User: The target is a PDZ domain-containing protein from Actinomycetota.

Target sequence: MIKVDAPPSLLEPLRLADSSDVAVGDAVLAIGSPFGLEGTLTSGIVSALHRQMTAPNDFTITDTIQTDAAINHGNSGGPLLDLRGRVIGVNAQIESDSGGSDGVGFAIPSNTVRSIARQLIERGEVRHAYLGITMVAVPGGVAVTKVQTGTPAERAGLRAATSSKTVHGQERPTGGDIITAFAGLRIDSAEALQSAVDARRPGDEVSITILRNGEQLTIDVTLAVRPARPS

Starting nanobody, numbered sequentially: QVQLQESGGGLVQPGGSLRLSCAASGSIFPPARMGWYRQAPGKQREQVATITVGGSTDYADSVKGRFTISRDNAKNTVYLQMNSLKPEDTAVYYCNAEQRLGPYNYEESWGQGTQVTVSS

Co-folded model of the target and the binder:
């Protein structure tokens, strides 16, 4: 993120879209960054959502847009646009053996960019909220299969599955909780839950709707910051 | 979403060896943990061995010293070298992967299984 000292009349900022509206198959344009060539433009579609991208440090970007638009040195750090010219993400070149586009490029979603930028402006650091579960997608939600010790999920009393059964050729966890909503948002995939958690700040109190023994319940969870070193 | 494909199962005599392989596809990131589980007829599925992306391993007591798990992160593939096989090792062996979605949040995936039969 950079600061610019220029008259406001010379600046025309691109608008950040709500990246929660992005769908697989949406047409996209990837445009070069301020440090690249102006002619570096590629096009493609959104090929996947909610992919994890992990940096070498303890920082993880947990929610990315995958695209077949070529992302290279010429457009990395620049905007990923929808066809209305609104920014849905920031292009991110990841480490690759090929060093180029193999039909797989990534962007950090505009909602994530907005959240990170606000935190950096306000605090000088980024904090991640977390829940602390292992899950399997099931019809209508996500089944909790593990609850990690010392996490918001454990403190909230979420229950991990104790067994499984086969339904229509697929393993279905049984005896634990199925999360069906988080903070009022419907949860129908593991990625949806992760995105809903990523949209929250550490310390937020949220309501989670679950099915437990076939009964719908609401439980309150206080999300946490990653454990800090003692000081 | 990660898809898992097992191979290498089959019929072997007691004391023999097999090598199982499981390739993960559908993600460019190596899964945080991969492993092997097995289910014999009439029994519950049990963990055999797991390995993290960093190389840390965990084995069931019944296979320690006989089975070795390894992984190739560049190929997103996990291997199980099974030596000194016994009739009680007869089971369907399932590959499992845990993909990290965020801090302390994971999604599990399972393979279809490969049959291992140890009999004379």
């Amino acid at each position: 993120m950079i600061k610019v000292d220029a008259p406001p009349s010379l600046l025309e900022p691109l608008r950040l879209a709500d990246s929660s509206d992005v769908a697989v198959g949406d047409a996209v344009l990837a445009i070069g960054s301020p440090f690249g060539l102006e002619g570096t433009l590629t096009s493609g579609i959104v090929s996947a959502l909610h992919r994890q991208m992990t940096a070498p440090n303890d920082f993880t970007i947990t929610d990315t847009i995958q695209t077949d638009a070529a992302i290279n040195h010429g457009n990395s750090g620049g905007p990923l646009l929808d066809l209305r010219g609104r920014v849905i993400g920031v292009n991110a070149q990841i480490e690759s053996d090929s060093g180029g586009s193999d039909g797989v490029g990534f962007a950090i979603p505009s909602n994530t960019v907005r959240s990170i930028a606000r935190q950096l402006i306000e605090r000088g650091e980024v904090r991640h909220a977390y829940l602390g579960i292992t899950m399997v997608a099931v019809p209508g939600g996500v089944a909790v299969t593990k609850v990690q010790t010392g996490t918001p999920a454990e403190r909230a009393g979420l229950r991990a599955a104790t067994s499984s059964k086969t339904v229509h050729g697929q393993e279905r966890p049984t005896g634990g909780d199925i999360i069906t909503a988080f903070a009022g948002l419907r949860i129908d995939s593991a990625e949806a839950l992760q995105s809903a958690v990523d949209a929250r700040r550490p310390g937020d109190e949220v309501s989670i709707t679950i099915l437990r023994n076939g009964e719908q319940l609401t439980i309150d969870v206080t999300l946490a910051v990653r454990p800090a070193r003692p000081s | 979403q990660v898809q898992l494909q097992e191979s290498g199962g089959g019929l072997v005599q007691p004391g023999g060896s097999l090598r199982l392989s499981c390739a993960a596809s559908g993600s460019i990131f190596p899964p945080a943990r991969m492993g092997w589980y097995r289910q014999a007829p009439g029994k519950q599925r049990e963990q055999v061995a797991t390995i993290t992306v960093g190389g840390s391993t965990d084995y069931a007591d019944s296979v320690k010293g006989r089975f070795t798990i390894s992984r190739d992160n560049a190929k997103n593939t996990v291997y199980l070298q099974m030596n000194s096989l016994k009739p009680e090792d007869t089971a369907v062996y399932y590959c499992n992967a845990e993909q990290r979605l965020g801090p302390y949040n994971y999604e599990e995936s399972w393979g279809q299984g490969t049959q291992v039969t140890v009999s004379s």

Advisor: Every structure and effect on binding described here comes from computation, not experiment.

User: The first mutant combines Phe29Trp, Arg100Ile and Tyr104Thr. In CDR1, Phe29 rests on the target's Gln52 and Met53. In CDR3, Arg100 hydrogen-bonds to target Gln52 and Thr60, while Tyr104 contacts target Tyr130 and Gln148 and pairs backbones with Ile133. Is tighter binding predicted?

Advisor: No, far looser, with no reliable placement on the target. Shortening two contacting side chains may contribute, but no mutation is isolated.

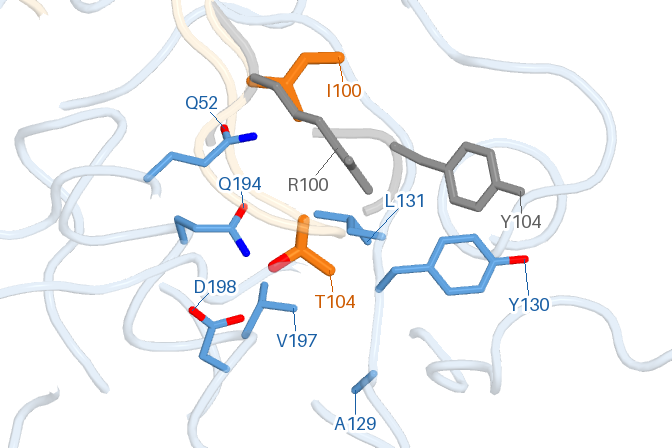
Tyr104Thr and Arg100Ile near target Gln52, Tyr130 and Gln194, with old side chains gray, new ones orange and target residues blue. Only one of the repeated predictions is pictured each time, with dashes for its possible hydrogen bonds; the text follows the consensus of the predictions, so the two can differ.

User: Next are Gly26Tyr, Phe29Tyr and Pro103Arg. Gly26 has no lasting contact, Phe29 lies on target Gln52 and Met53, and Pro103 on target His128. Tighter or looser?

Advisor: Looser, as modelled. Tyr26 finds no partner, Tyr29 meets target Thr54, and Arg103 sits near target Arg226, which may repel it. The binder's Tyr104 also loses its backbone bond to target Ile133. The starting design remains the incumbent, the best so far.

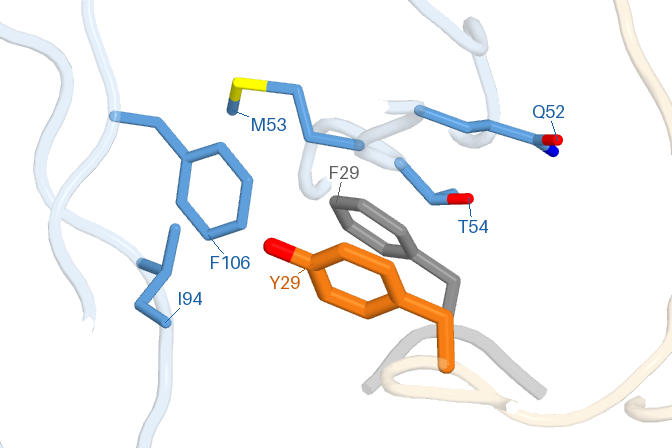
Phe29Tyr beside target Gln52, Met53 and Thr54.

User: Asn105 in CDR3 hydrogen-bonds to the target's Gln194 and the backbone of Gly132 and Ile133. What happens to affinity with Asn105Leu?

Advisor: Predicted affinity rises, and this mutant becomes the incumbent. The binder shifts, Leu105 nestles against target Ile133, Met135 and Gln194, and the binder's Tyr104 gains a backbone bond to target Gly132. This largely nonpolar spot between strand and helix probably rewards leucine's burial more than asparagine's hydrogen bonds.

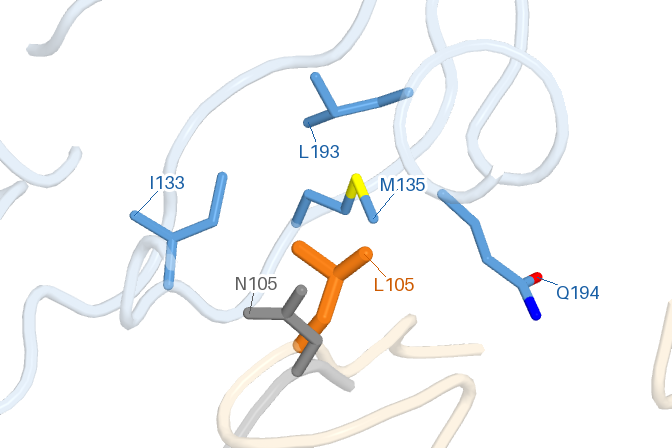
Asn105Leu among target Ile133, Met135, Leu193 and Gln194.

User: Consider Glu98Asn with Glu108Thr, both in CDR3. Glu98 forms a salt bridge with target Lys146. Glu108 touches target Thr134 and Val136, hydrogen-bonds to Thr145 and pairs backbones with Met135. Does the mutant bind more or less avidly?

Advisor: Much less avidly, by prediction, and no dependable complex emerges. Both replacements are shorter and neutral, so they plausibly forfeit the salt bridge and the reach to target Thr145.

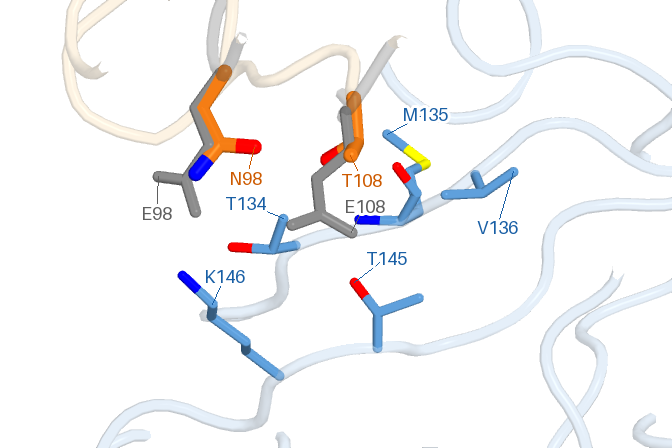
Glu108Thr and Glu98Asn near target Thr134, Thr145 and Lys146.

User: Do Pro103Glu, Tyr104Leu and Glu108Asp strengthen binding? Pro103 grazes target Tyr130. Tyr104 contacts target Tyr130 and Gln148 and bonds to the Gly132 and Ile133 backbone, while Glu108 holds target Thr134 through Val136, plus Thr145.

Advisor: No, predicted binding gets much weaker, and the pose is uncertain. Keeping the charge at 108 is not enough here, though losing the proline's rigidity or the aromatic ring could equally be responsible.

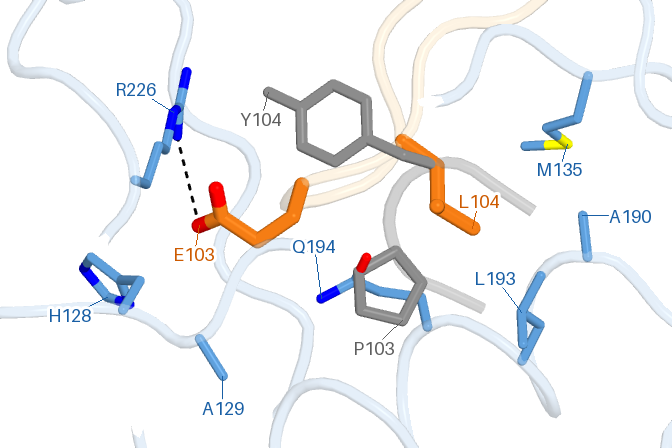
Tyr104Leu and Pro103Glu, with target His128, Gln194 and Arg226.

User: Val53 in CDR2, and Arg100 and Gly102 in CDR3, have no stable target contacts in the incumbent. With Val53Arg, Arg100Glu and Gly102Ser, does it bind more tightly?

Advisor: Yes, more tightly in the prediction, so all three carry forward. In a shifted pose, Glu100 forms a salt bridge with target Arg229, Arg53 brushes target Asp58, and Ser102 brushes target Gln194 and Arg226. The binder's Pro103 and Tyr104 now lean on target Arg226, and Tyr104 hydrogen-bonds to the target's Ala228 backbone. An acid likely suits this arginine-bearing loop, though this mutant alone cannot assign credit.

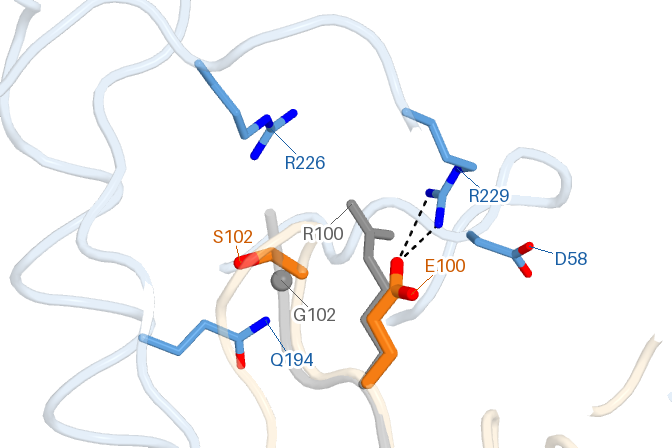
Arg100Glu and Gly102Ser near target Gln194, Arg226 and Arg229.

User: Now Leu101Met, Leu105Ala and Glu107Phe. Leu101 lies against the target helix at Ala190 and Gln194, Leu105 against target Ile133, Met135 and Gln194, and Glu107 on target Ala190, near the like-charged Glu191. Tighter or looser?

Advisor: Far looser, as computed, without a trustworthy pose. Alanine probably leaves the leucine's niche underfilled, but the other mutations may also hurt.

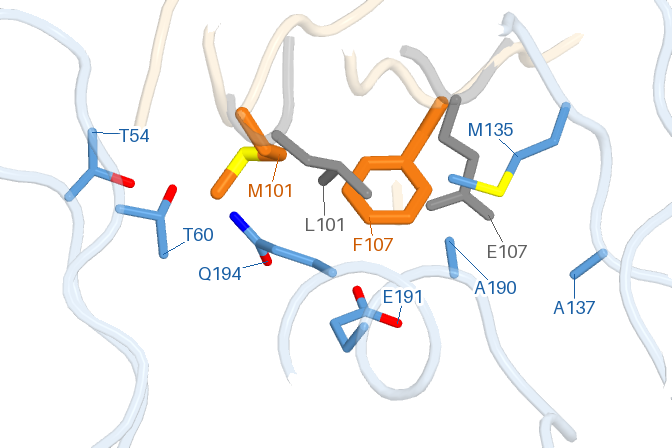
Leu101Met and Glu107Phe near target Ala190, Glu191 and Gln194.

User: Tyr104 now touches target Tyr130, Arg226, Pro227 and Pro230, and bonds to the backbone of Gly132, Ile133 and Ala228. What does Tyr104Asn do to affinity?

Advisor: Predicted affinity falls. Asn104 keeps target Tyr130 and the Gly132 and Ile133 bonds, and adds a hydrogen bond to Gln148. However, it loses the target's Arg226 to Pro230 loop, and the binder's Glu100 loses its salt bridge. The long aromatic side chain seems to hold that loop in a way a small amide cannot.

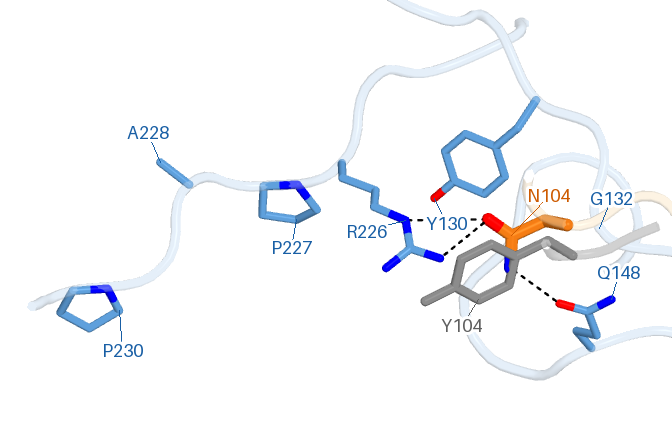
Tyr104Asn amid target Tyr130, Gln148, Arg226 and Pro230.

User: Take Arg53Tyr, Ser102Phe and Pro103Leu. Arg53 skims target Asp58, Ser102 skims target Gln194 and Arg226, and Pro103 rests on target Phe59 and Arg226. More or less avid binding?

Advisor: Much less avid, the prediction says, despite new contacts. Tyr53 meets target Pro56, Phe102 meets target Thr62, His128, Gln194 and Asp198, and Leu103 meets target His128 and Arg226. The binder moves, and its Tyr104 lets go of target Ala228 and Pro230. The added bulk may displace better interactions.

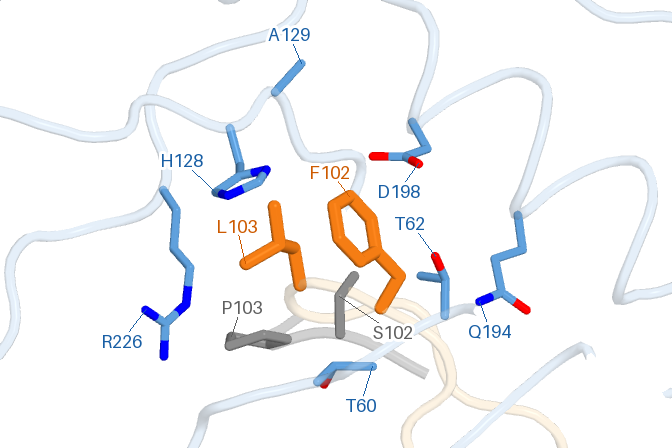
Pro103Leu and Ser102Phe near target His128, Gln194, Asp198 and Arg226.

User: Do Arg53His, Glu98Gln and Glu100Lys strengthen binding? Arg53 only just reaches target Asp58, while Glu98 and Glu100 form salt bridges with target Lys146 and Arg229, respectively.

Advisor: No, modelled binding gets weaker. His53 touches target Pro56, Gln98 has no lasting partner, and Lys100 turns to target Thr54 and Asp58. Its new salt bridge with Asp58 apparently cannot repay the two lost ones, and the binder's Tyr104 also loses its bond to target Ala228.

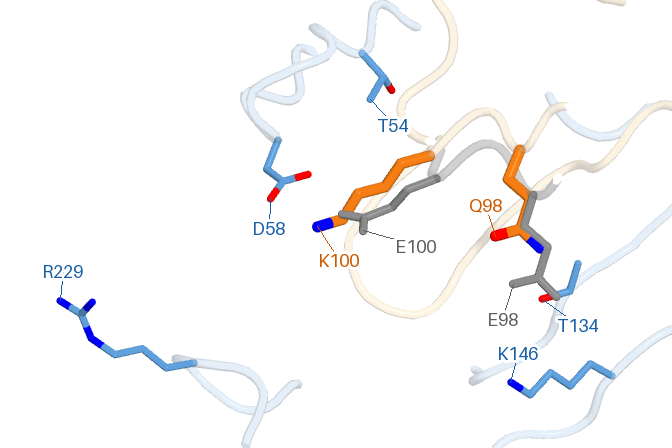
Glu100Lys and Glu98Gln, with target Asp58, Lys146 and Arg229.

User: Ile28 in CDR1 grazes target Asp97, and Gln99 in CDR3 has no persistent contact. Do Ile28His and Gln99Asn give tighter binding than the incumbent?

Advisor: Yes, tighter binding is predicted, and both are kept. His28 merely brushes target Asp58 and Asn99 stays uninvolved, so their own contacts do not explain it. Elsewhere, the binder's Phe29 settles on target Arg229 and its framework Arg45 on target Glu171, although its Arg53 now nears the like-charged Arg229.

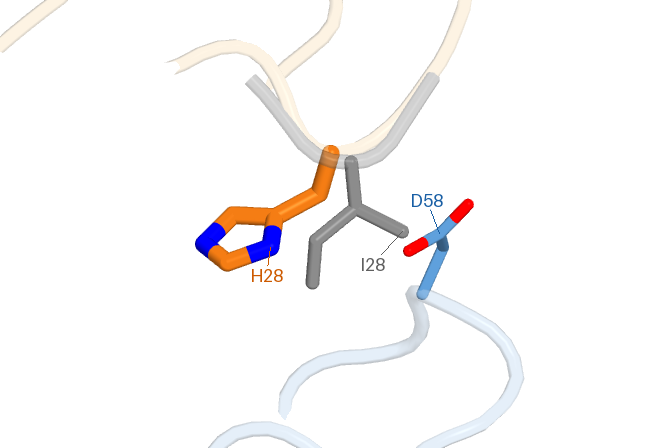
Ile28His beside target Asp58.

User: Glu100 lies against target Arg229 and forms a salt bridge with it. Tighter or looser after Glu100Arg?

Advisor: Far looser, by computation. Arg100 finds no stable partner, the pose moves, and the binder's Phe29 and Arg45 lose their packing on target Arg229 and Glu171. This lone reversal supports a preference for glutamate here, probably because it attracts Arg229 where arginine repels it.

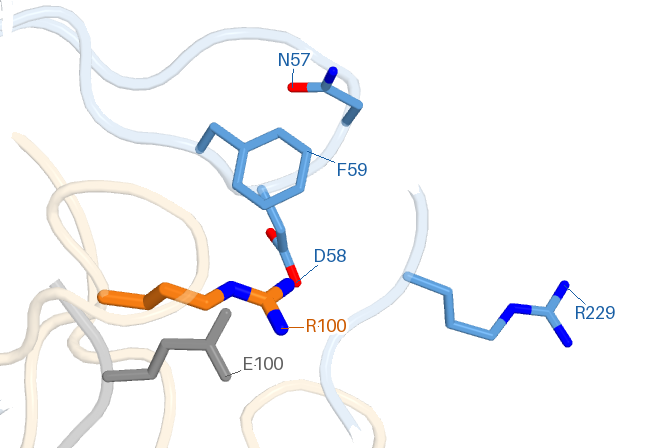
Glu100Arg near target Asp58, Phe59 and Arg229.

User: His28 lightly touches target Asp58, and Leu105 sits against target Ile133, Met135 and Gln194. Tyr106 pairs backbones with target Ile133 and Met135 and contacts Thr134 and Gln148. What happens to affinity with His28Phe, Leu105Phe and Tyr106Glu?

Advisor: Expected affinity falls sharply, and no convincing pose is found. Phenylalanine may crowd the niche at 105, or glutamate may poorly replace the ring at 106; the effects cannot be separated.

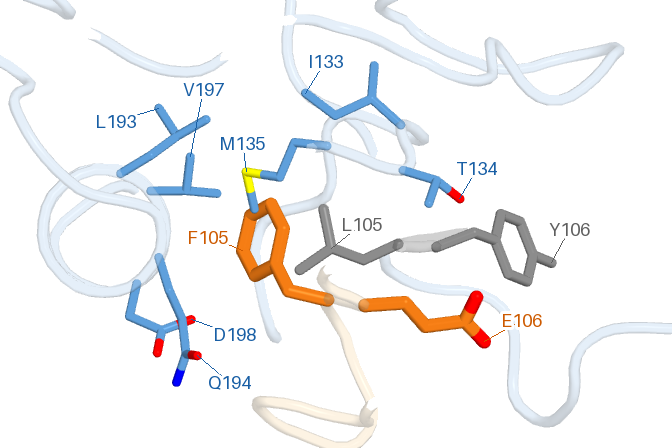
Leu105Phe and Tyr106Glu near target Ile133, Thr134, Met135 and Gln194.

User: Glu98 touches target Thr134 and forms its salt bridge with Lys146, while Pro103 rests on target Arg226 and Arg229. With Glu98Phe and Pro103Trp, is binding more or less avid?

Advisor: Far less avid, as predicted, with no credible placement. Phenylalanine cannot form the salt bridge, and tryptophan may disturb the turn that proline supports.

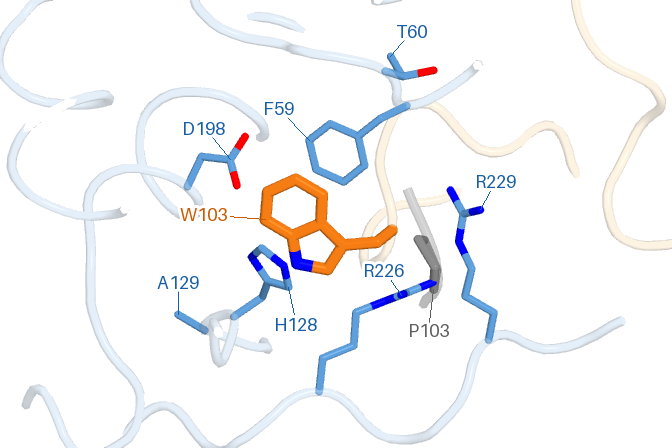
Pro103Trp near target Phe59, His128, Arg226 and Arg229.

User: Which design comes out best overall?

Advisor: The one carrying Ile28His, Val53Arg, Gln99Asn, Arg100Glu, Gly102Ser and Asn105Leu. It is predicted to bind far better than the start, with a confidently modelled interface.

Its sequence: QVQLQESGGGLVQPGGSLRLSCAASGSHFPPARMGWYRQAPGKQREQVATITRGGSTDYADSVKGRFTISRDNAKNTVYLQMNSLKPEDTAVYYCNAENELSPYLYEESWGQGTQVTVSS

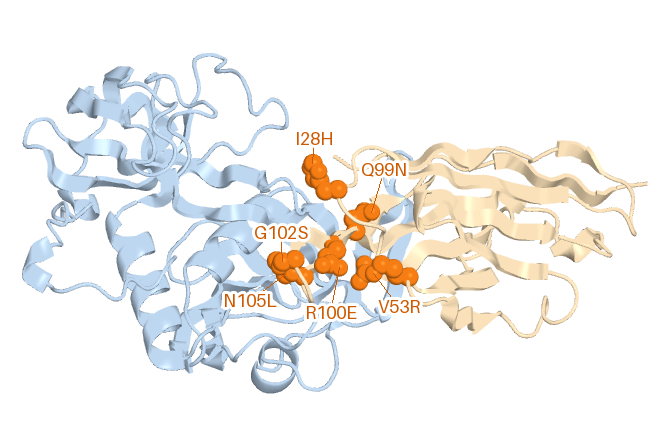
The whole final complex, with the target pale blue, the binder pale orange and side chains that differ from the start as orange spheres.

User: What does this target want from a binder?

Advisor: The predictions favor a CDR3 whose residues 104, 106 and 108 pair backbones with the target's Gly132 to Met135 stretch. Single mutations give the clearest evidence: leucine at 105 against target Ile133 and Met135, tyrosine at 104 against target Tyr130 and the Arg226 to Pro230 loop, and glutamate at 100 facing target Arg229.

Less directly, they favor keeping the binder's Glu98 for target Lys146, Glu108 for target Thr145, Leu101 against the helix, a small residue at 102, Pro103 and Tyr106. These were changed only in combinations. Outside CDR3, the binder's Phe29 rests on target Arg229, and its Arg45, never mutated, pairs with target Glu171.

They disfavor a positive charge at 100, a smaller residue at 104 and, more tentatively, neutralizing 98, resizing 105 or adding bulk at 102 and 103.